# Mutations in a minibinder against a Lacticaseibacillus ImmA/IrrE family metallo-endopeptidase

The target is an ImmA/IrrE family metallo-endopeptidase from Lacticaseibacillus, possibly a single domain of that protein.

Target sequence: MENDDYLTRIINYGLDHGVGVQTTSELSPYTPCGSNPATHMIVINHNWHIHRQIPYQAAHEIAHVLHEDPGVVYFHIPTAKRGIEAEANRSAIDILAPMYFDEVEPEDANIDEFLDAFAIPSYMYDVTYNAVRKFYENC

Starting binder, 93 residues: EINFTLEEAEDRAKVIMMLFANDPDFSKLSKEDQKKLEKILAAAIKHAKNEKDFDKLLQSIAKDMGKNWKDFLKKNKDFFSPEKLEKLKKALQ

The target site spans strand residues (Gln22, Thr24, Gly34 to Asn36, Met41 to Val43), helical Thr39 and loops bearing Leu27, Ser28, Thr31, Gly71, Val72 and Tyr74. The binder faces it with helices 1 and 4.

All structures and binding effects here are computed, not measured in the laboratory. Each variant is made from and compared with the best design so far, called the reference.

## 1. R12K and Q59N

This variant is predicted to bind far less avidly than the reference, the starting design. Binder Arg12 in helix 1 lies against target Tyr74, with a backbone hydrogen bond between them, while Gln59 in helix 4 grazes Gly71. Lysine keeps the charge but lacks the flat guanidinium group, and asparagine shortens the amide's reach. No reliable pose emerges, and neither mutation can be singled out.

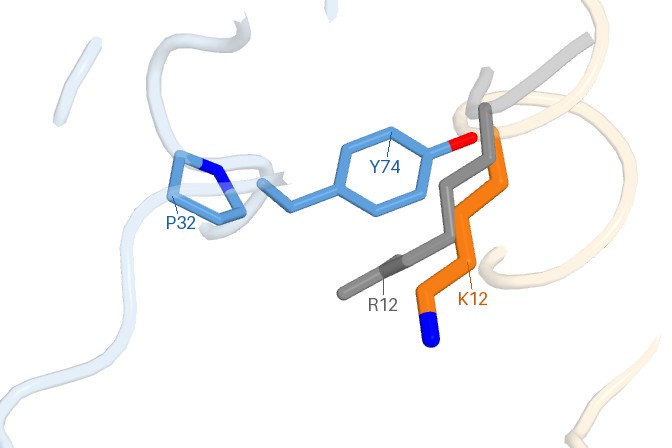
R12K near target Pro32 and Tyr74, with the old side chain gray, the new one orange and target residues blue, as in all close-ups. Each close-up shows one of several predicted models, with close polar atoms joined by dashes; the text follows the consensus of the predictions, so the two can differ.

## 2. M18A and L58F

In the model, this variant associates far less readily than the reference. Binder Met18 spans target Gln22, Thr24 and Val43, and Leu58 rests against Val72 and Tyr74. Alanine could leave a hollow and phenylalanine could crowd the loop, but the pose is too uncertain to confirm either.

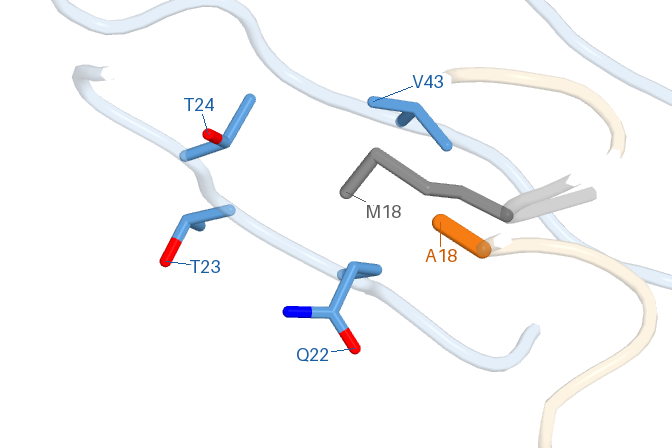
M18A beside target Gln22, Thr23, Thr24 and Val43.

## 3. L19D

L19D appears to leave predicted affinity much lower. Binder Leu19 nestles against target Gly34 to Asn36 and Met41 to Val43, with a backbone hydrogen bond to Thr39. The variant has no dependable placement. Aspartate probably fills this largely nonpolar pocket poorly, and burying its charge would be costly.

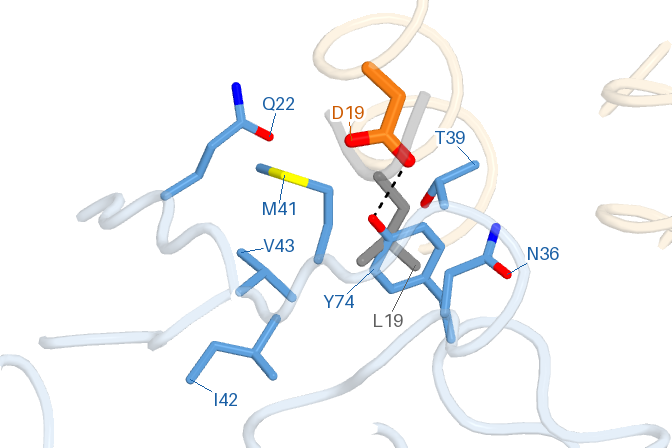
L19D among target Gln22, Asn36, Thr39, Met41, Ile42, Val43 and Tyr74.

## 4. F54L and Q59E

This variant is expected to lose much of its affinity. In helix 4, binder Phe54 meets target Tyr74, and Gln59 sits at the edge of Gly71. The mutations remove an aromatic ring and add a negative charge. With the binding mode unresolved, their effects cannot be separated.

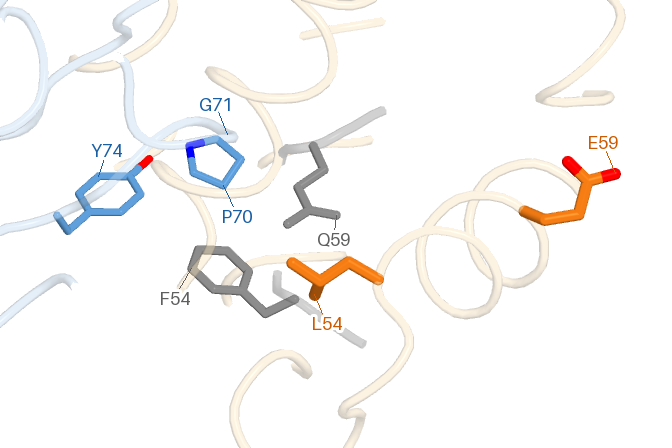
F54L and Q59E, laid onto the earlier design's pose, near target Pro70, Gly71 and Tyr74.

## 5. L19F and L58A

With L19F and L58A introduced, predicted affinity falls. Phenylalanine may be too bulky for the pocket that holds binder Leu19, while alanine offers target Val72 and Tyr74 less surface than Leu58 does. Either could contribute, and the model cannot place the variant with confidence.

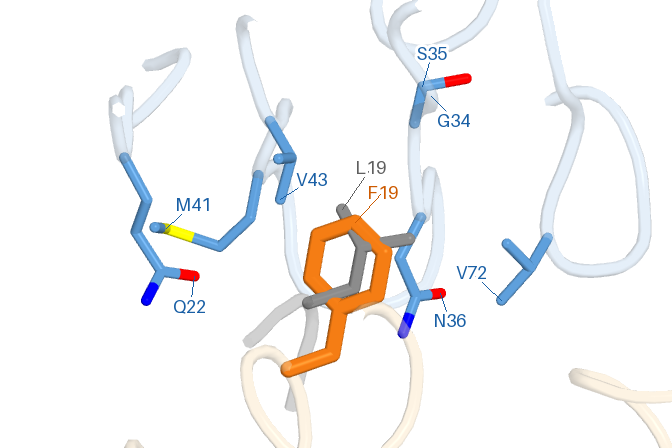
L19F among target Gln22, Gly34, Ser35, Asn36, Met41, Val43 and Val72.

## 6. F20V and D23R

This variant is predicted to bind less avidly than the reference. Binder Phe20 leans on target Thr39, which Asp23, in the following loop, only brushes. Valine shrinks the hydrophobic surface and arginine reverses a charge, but no trustworthy pose shows which matters.

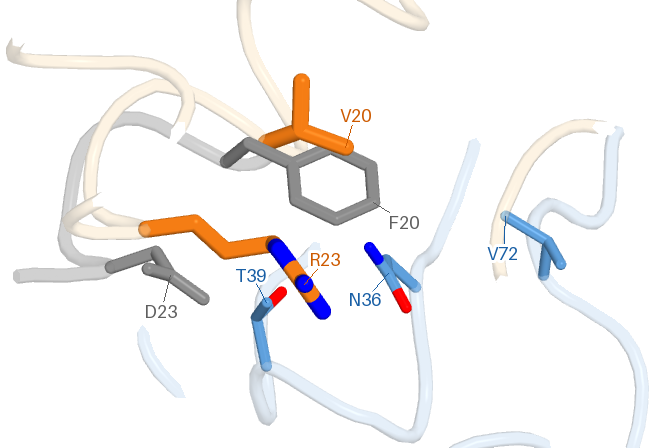
F20V and D23R near target Asn36, Thr39 and Val72.

## 7. F54V

The F54V variant is modelled as associating far less readily, and its position on the target is uncertain. This mutation isolates binder Phe54. Valine, like the leucine in variant 4, is hydrophobic but smaller and not aromatic, suggesting that the ring is needed to meet target Tyr74 or to support the binder around it.

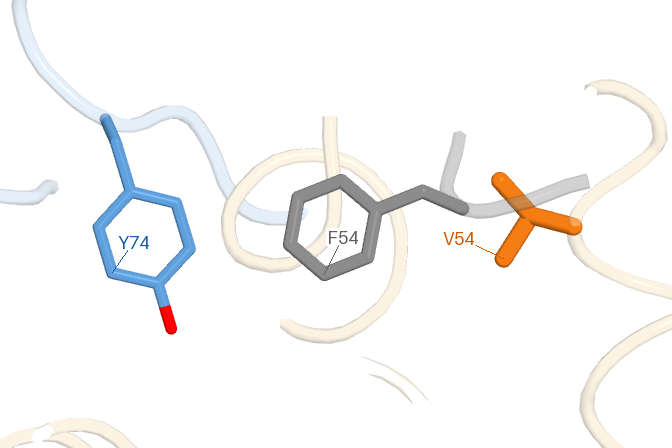
F54V, laid onto the earlier design's pose, beside target Tyr74.

## 8. F20L

F20L would seem to leave computed affinity far lower. Leucine preserves the hydrophobic character of binder Phe20, yet no convincing complex forms. The broad ring may cover target Thr39 in a way that branched aliphatic side chains cannot, which also fits variant 6.

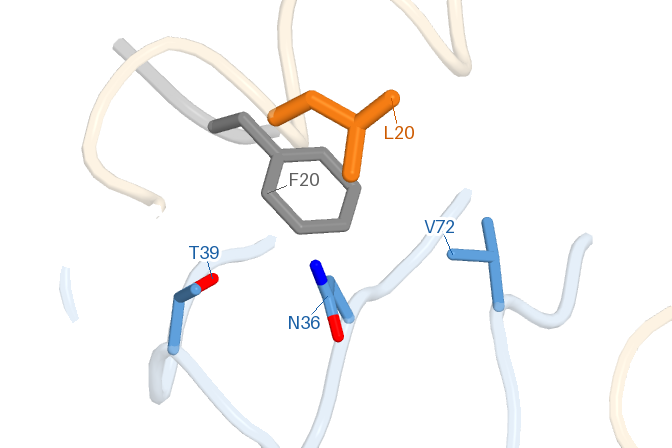
F20L near target Asn36, Thr39 and Val72.

## 9. K87E

The K87E variant is expected to gain affinity, and it becomes the reference. Binder position 87, in helix 6, makes no lasting target contact as lysine or glutamate. The pose nevertheless shifts: Arg12 loses its packing and backbone hydrogen bond with target Tyr74, and Val15 also parts from that residue. These contacts do not explain the gain; the charge reversal may act indirectly.

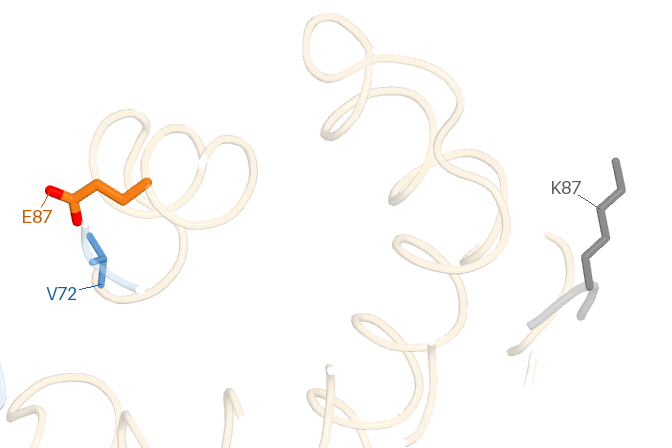
K87E, with the old binder laid onto the new pose and target Val72 drawn.

## 10. L19V

With L19V introduced, predicted affinity drops sharply and the pose becomes unreliable. Valine is shorter than leucine and less suited to a helix, so it may not reach into the pocket between the target's strands. Together with variants 3 and 5, this suggests that binder position 19 needs leucine's shape as well as its hydrophobicity.

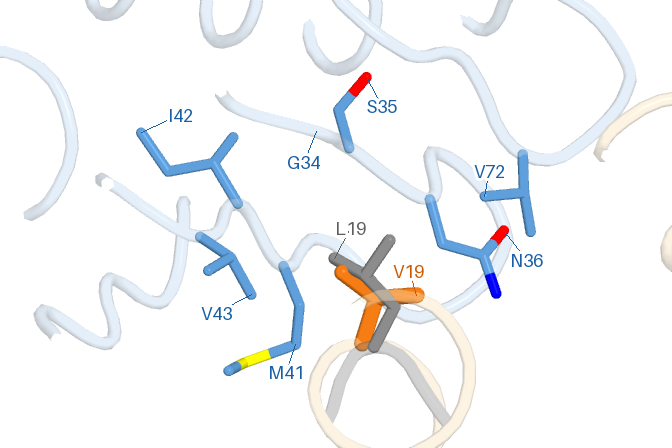
L19V among target Gly34, Ser35, Asn36, Met41, Ile42, Val43 and Val72.

## 11. R12Y and L88V

This variant is predicted to bind more avidly than the reference, and both mutations are carried forward. In the shifted pose, binder Arg12 touches target Phe75. Tyr12 instead lies against Thr31, Pro32, Tyr74 and Ile77 and restores the backbone hydrogen bond to Tyr74, while binder Ala62 picks up contact with Gly71.

An aromatic ring suits proline and tyrosine neighbors, making R12Y a plausible contributor. Position 88 in helix 6 has no persistent target contact before or after, but an indirect effect of L88V cannot be excluded.

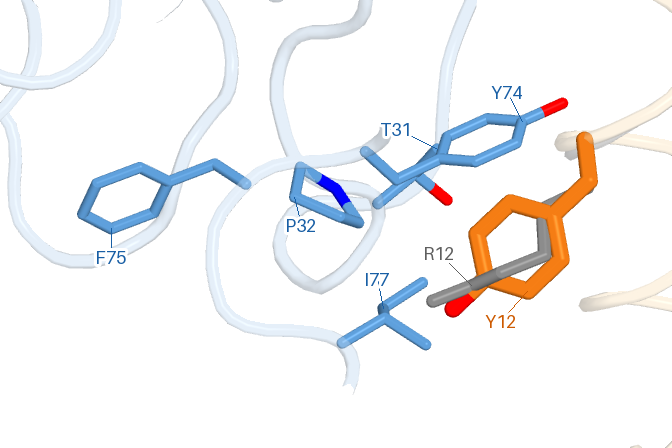
R12Y among target Thr31, Pro32, Tyr74, Phe75 and Ile77.

## 12. K14S

The K14S variant associates far less readily in the model. Binder Lys14 rests along target Leu27, which serine only skims. Binder Asp11 gains a hydrogen bond to Ser28, apparently without compensating. Lysine's long hydrocarbon stem probably supplies useful cover for the leucine, and serine may also weaken helix 1.

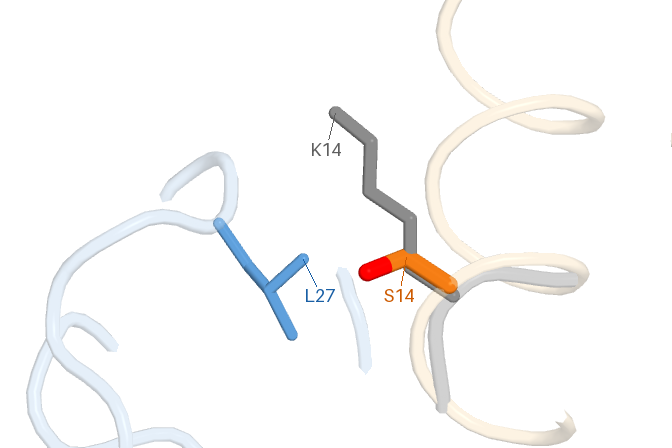
K14S beside target Leu27.

## 13. Y12N

Y12N appears to leave predicted affinity much lower. Binder Asn12 touches only target Phe75, giving up the contacts with Thr31, Pro32, Tyr74 and Ile77 and the backbone hydrogen bond. Ala62 also leaves Gly71. Because Val88 is retained, this variant shows that position 12 matters in its own right, probably through the ring's broad packing surface.

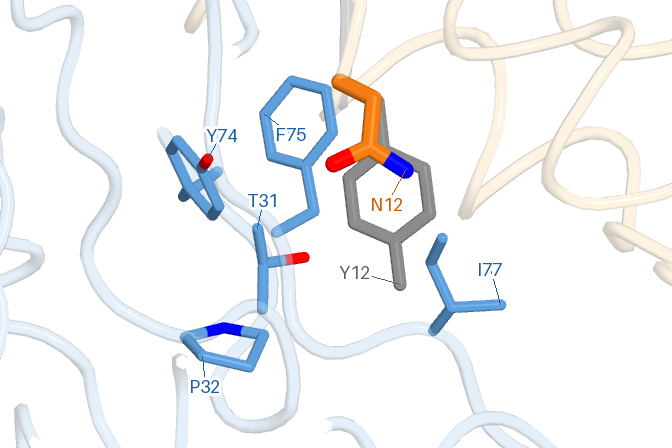
Y12N among target Thr31, Pro32, Tyr74, Phe75 and Ile77.

## 14. F20L

Made on the current reference, the F20L variant is expected to lose much of its affinity. As in variant 8, replacing the binder ring beside target Thr39 leaves no well-defined pose. The mutations retained since then do not appear to relax the preference for phenylalanine.

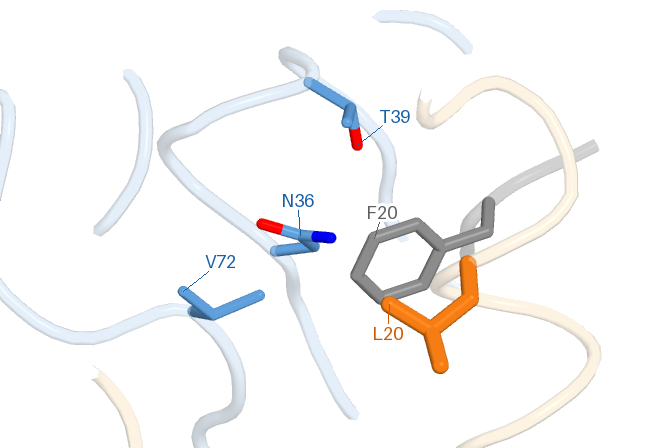
F20L beside target Asn36, Thr39 and Val72.

## 15. K84Q

With K84Q introduced, predicted affinity rises, and this variant becomes the reference. Neither lysine nor glutamine at this helix 6 position stays in contact with the target, so the interface offers no explanation. Like K87E, the mutation makes the binder's helix 6 less positive, though a charge effect remains conjecture.

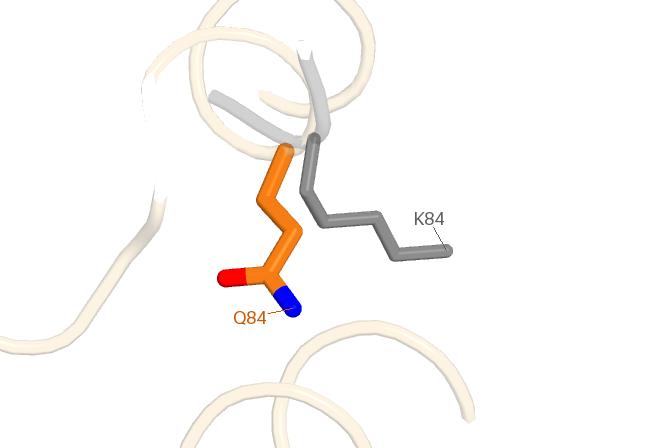
K84Q, with no target residue close enough to be drawn.

## 16. M65K

The M65K variant is predicted to bind far less avidly than the reference. Binder position 65 makes no steady contact with the target in either form, leaving the loss unexplained by contacts. Methionine may help seat helix 4 within the binder, a role poorly served by charged lysine.

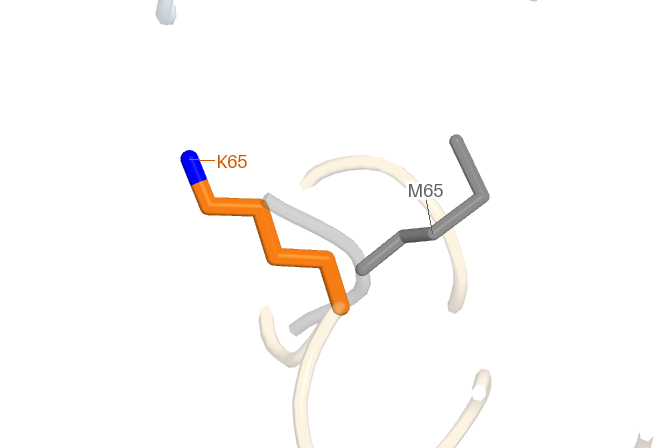
M65K, with no target residue within drawing range.

## 17. D78K and F79K

This variant is modelled as associating less readily than the reference. Both positions lie in binder helix 5 and lack sustained target contacts before and after, although binder Gln59 loses its contact with target Gly71. Added positive charge or removal of a hydrophobic ring could act indirectly, and the two mutations are not separated.

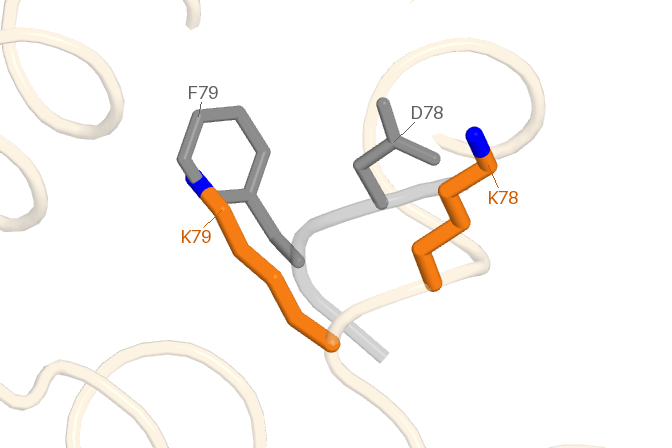
D78K and F79K, with no target residue near enough to be drawn.

## 18. Final design and target preferences

The best design is variant 15, which carries R12Y, K84Q, K87E and L88V. It is predicted to bind far better than the starting design, and its interface is modelled with confidence.

Final sequence: EINFTLEEAEDYAKVIMMLFANDPDFSKLSKEDQKKLEKILAAAIKHAKNEKDFDKLLQSIAKDMGKNWKDFLKKNKDFFSPEQLEEVKKALQ

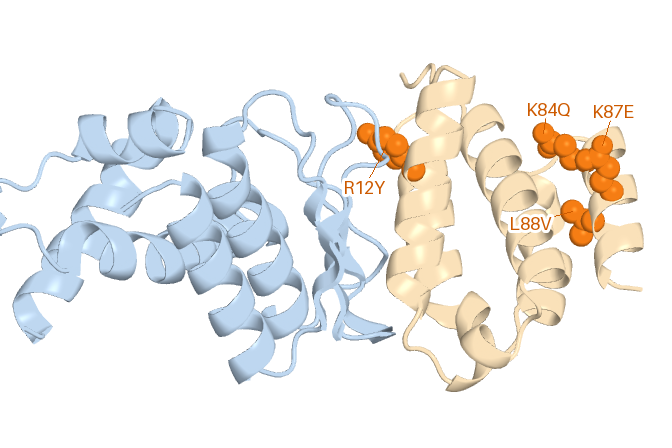
The final complex, with the target pale blue, the binder pale orange and side chains that differ from the start as orange spheres.

The predictions favor an interface carried by binder helix 1: leucine at 19 in the pocket between the target's strands, phenylalanine at 20 against Asn36 and Thr39, tyrosine at 12 against Thr31, Pro32 and Tyr74, and a long side chain such as lysine at 14 over Leu27. In helix 4, they favor phenylalanine at 54 against Tyr74.

Binder Met18, across target Gln22, Thr24 and Val43, and Leu58, against Val72 and Tyr74, look worth keeping, although each is changed only alongside another mutation. Asp11 hydrogen bonds to target Ser28 and Thr31, and Val15 meets Val43 and Tyr74, but neither is tested.

The predictions disfavor a charged or shorter residue at binder position 19, aliphatic replacements for the rings at 20 and 54, and small polar residues at 12 and 14. Away from the interface, they favor Gln84 and Glu87, and argue against lysine at 65 or at 78 and 79 together.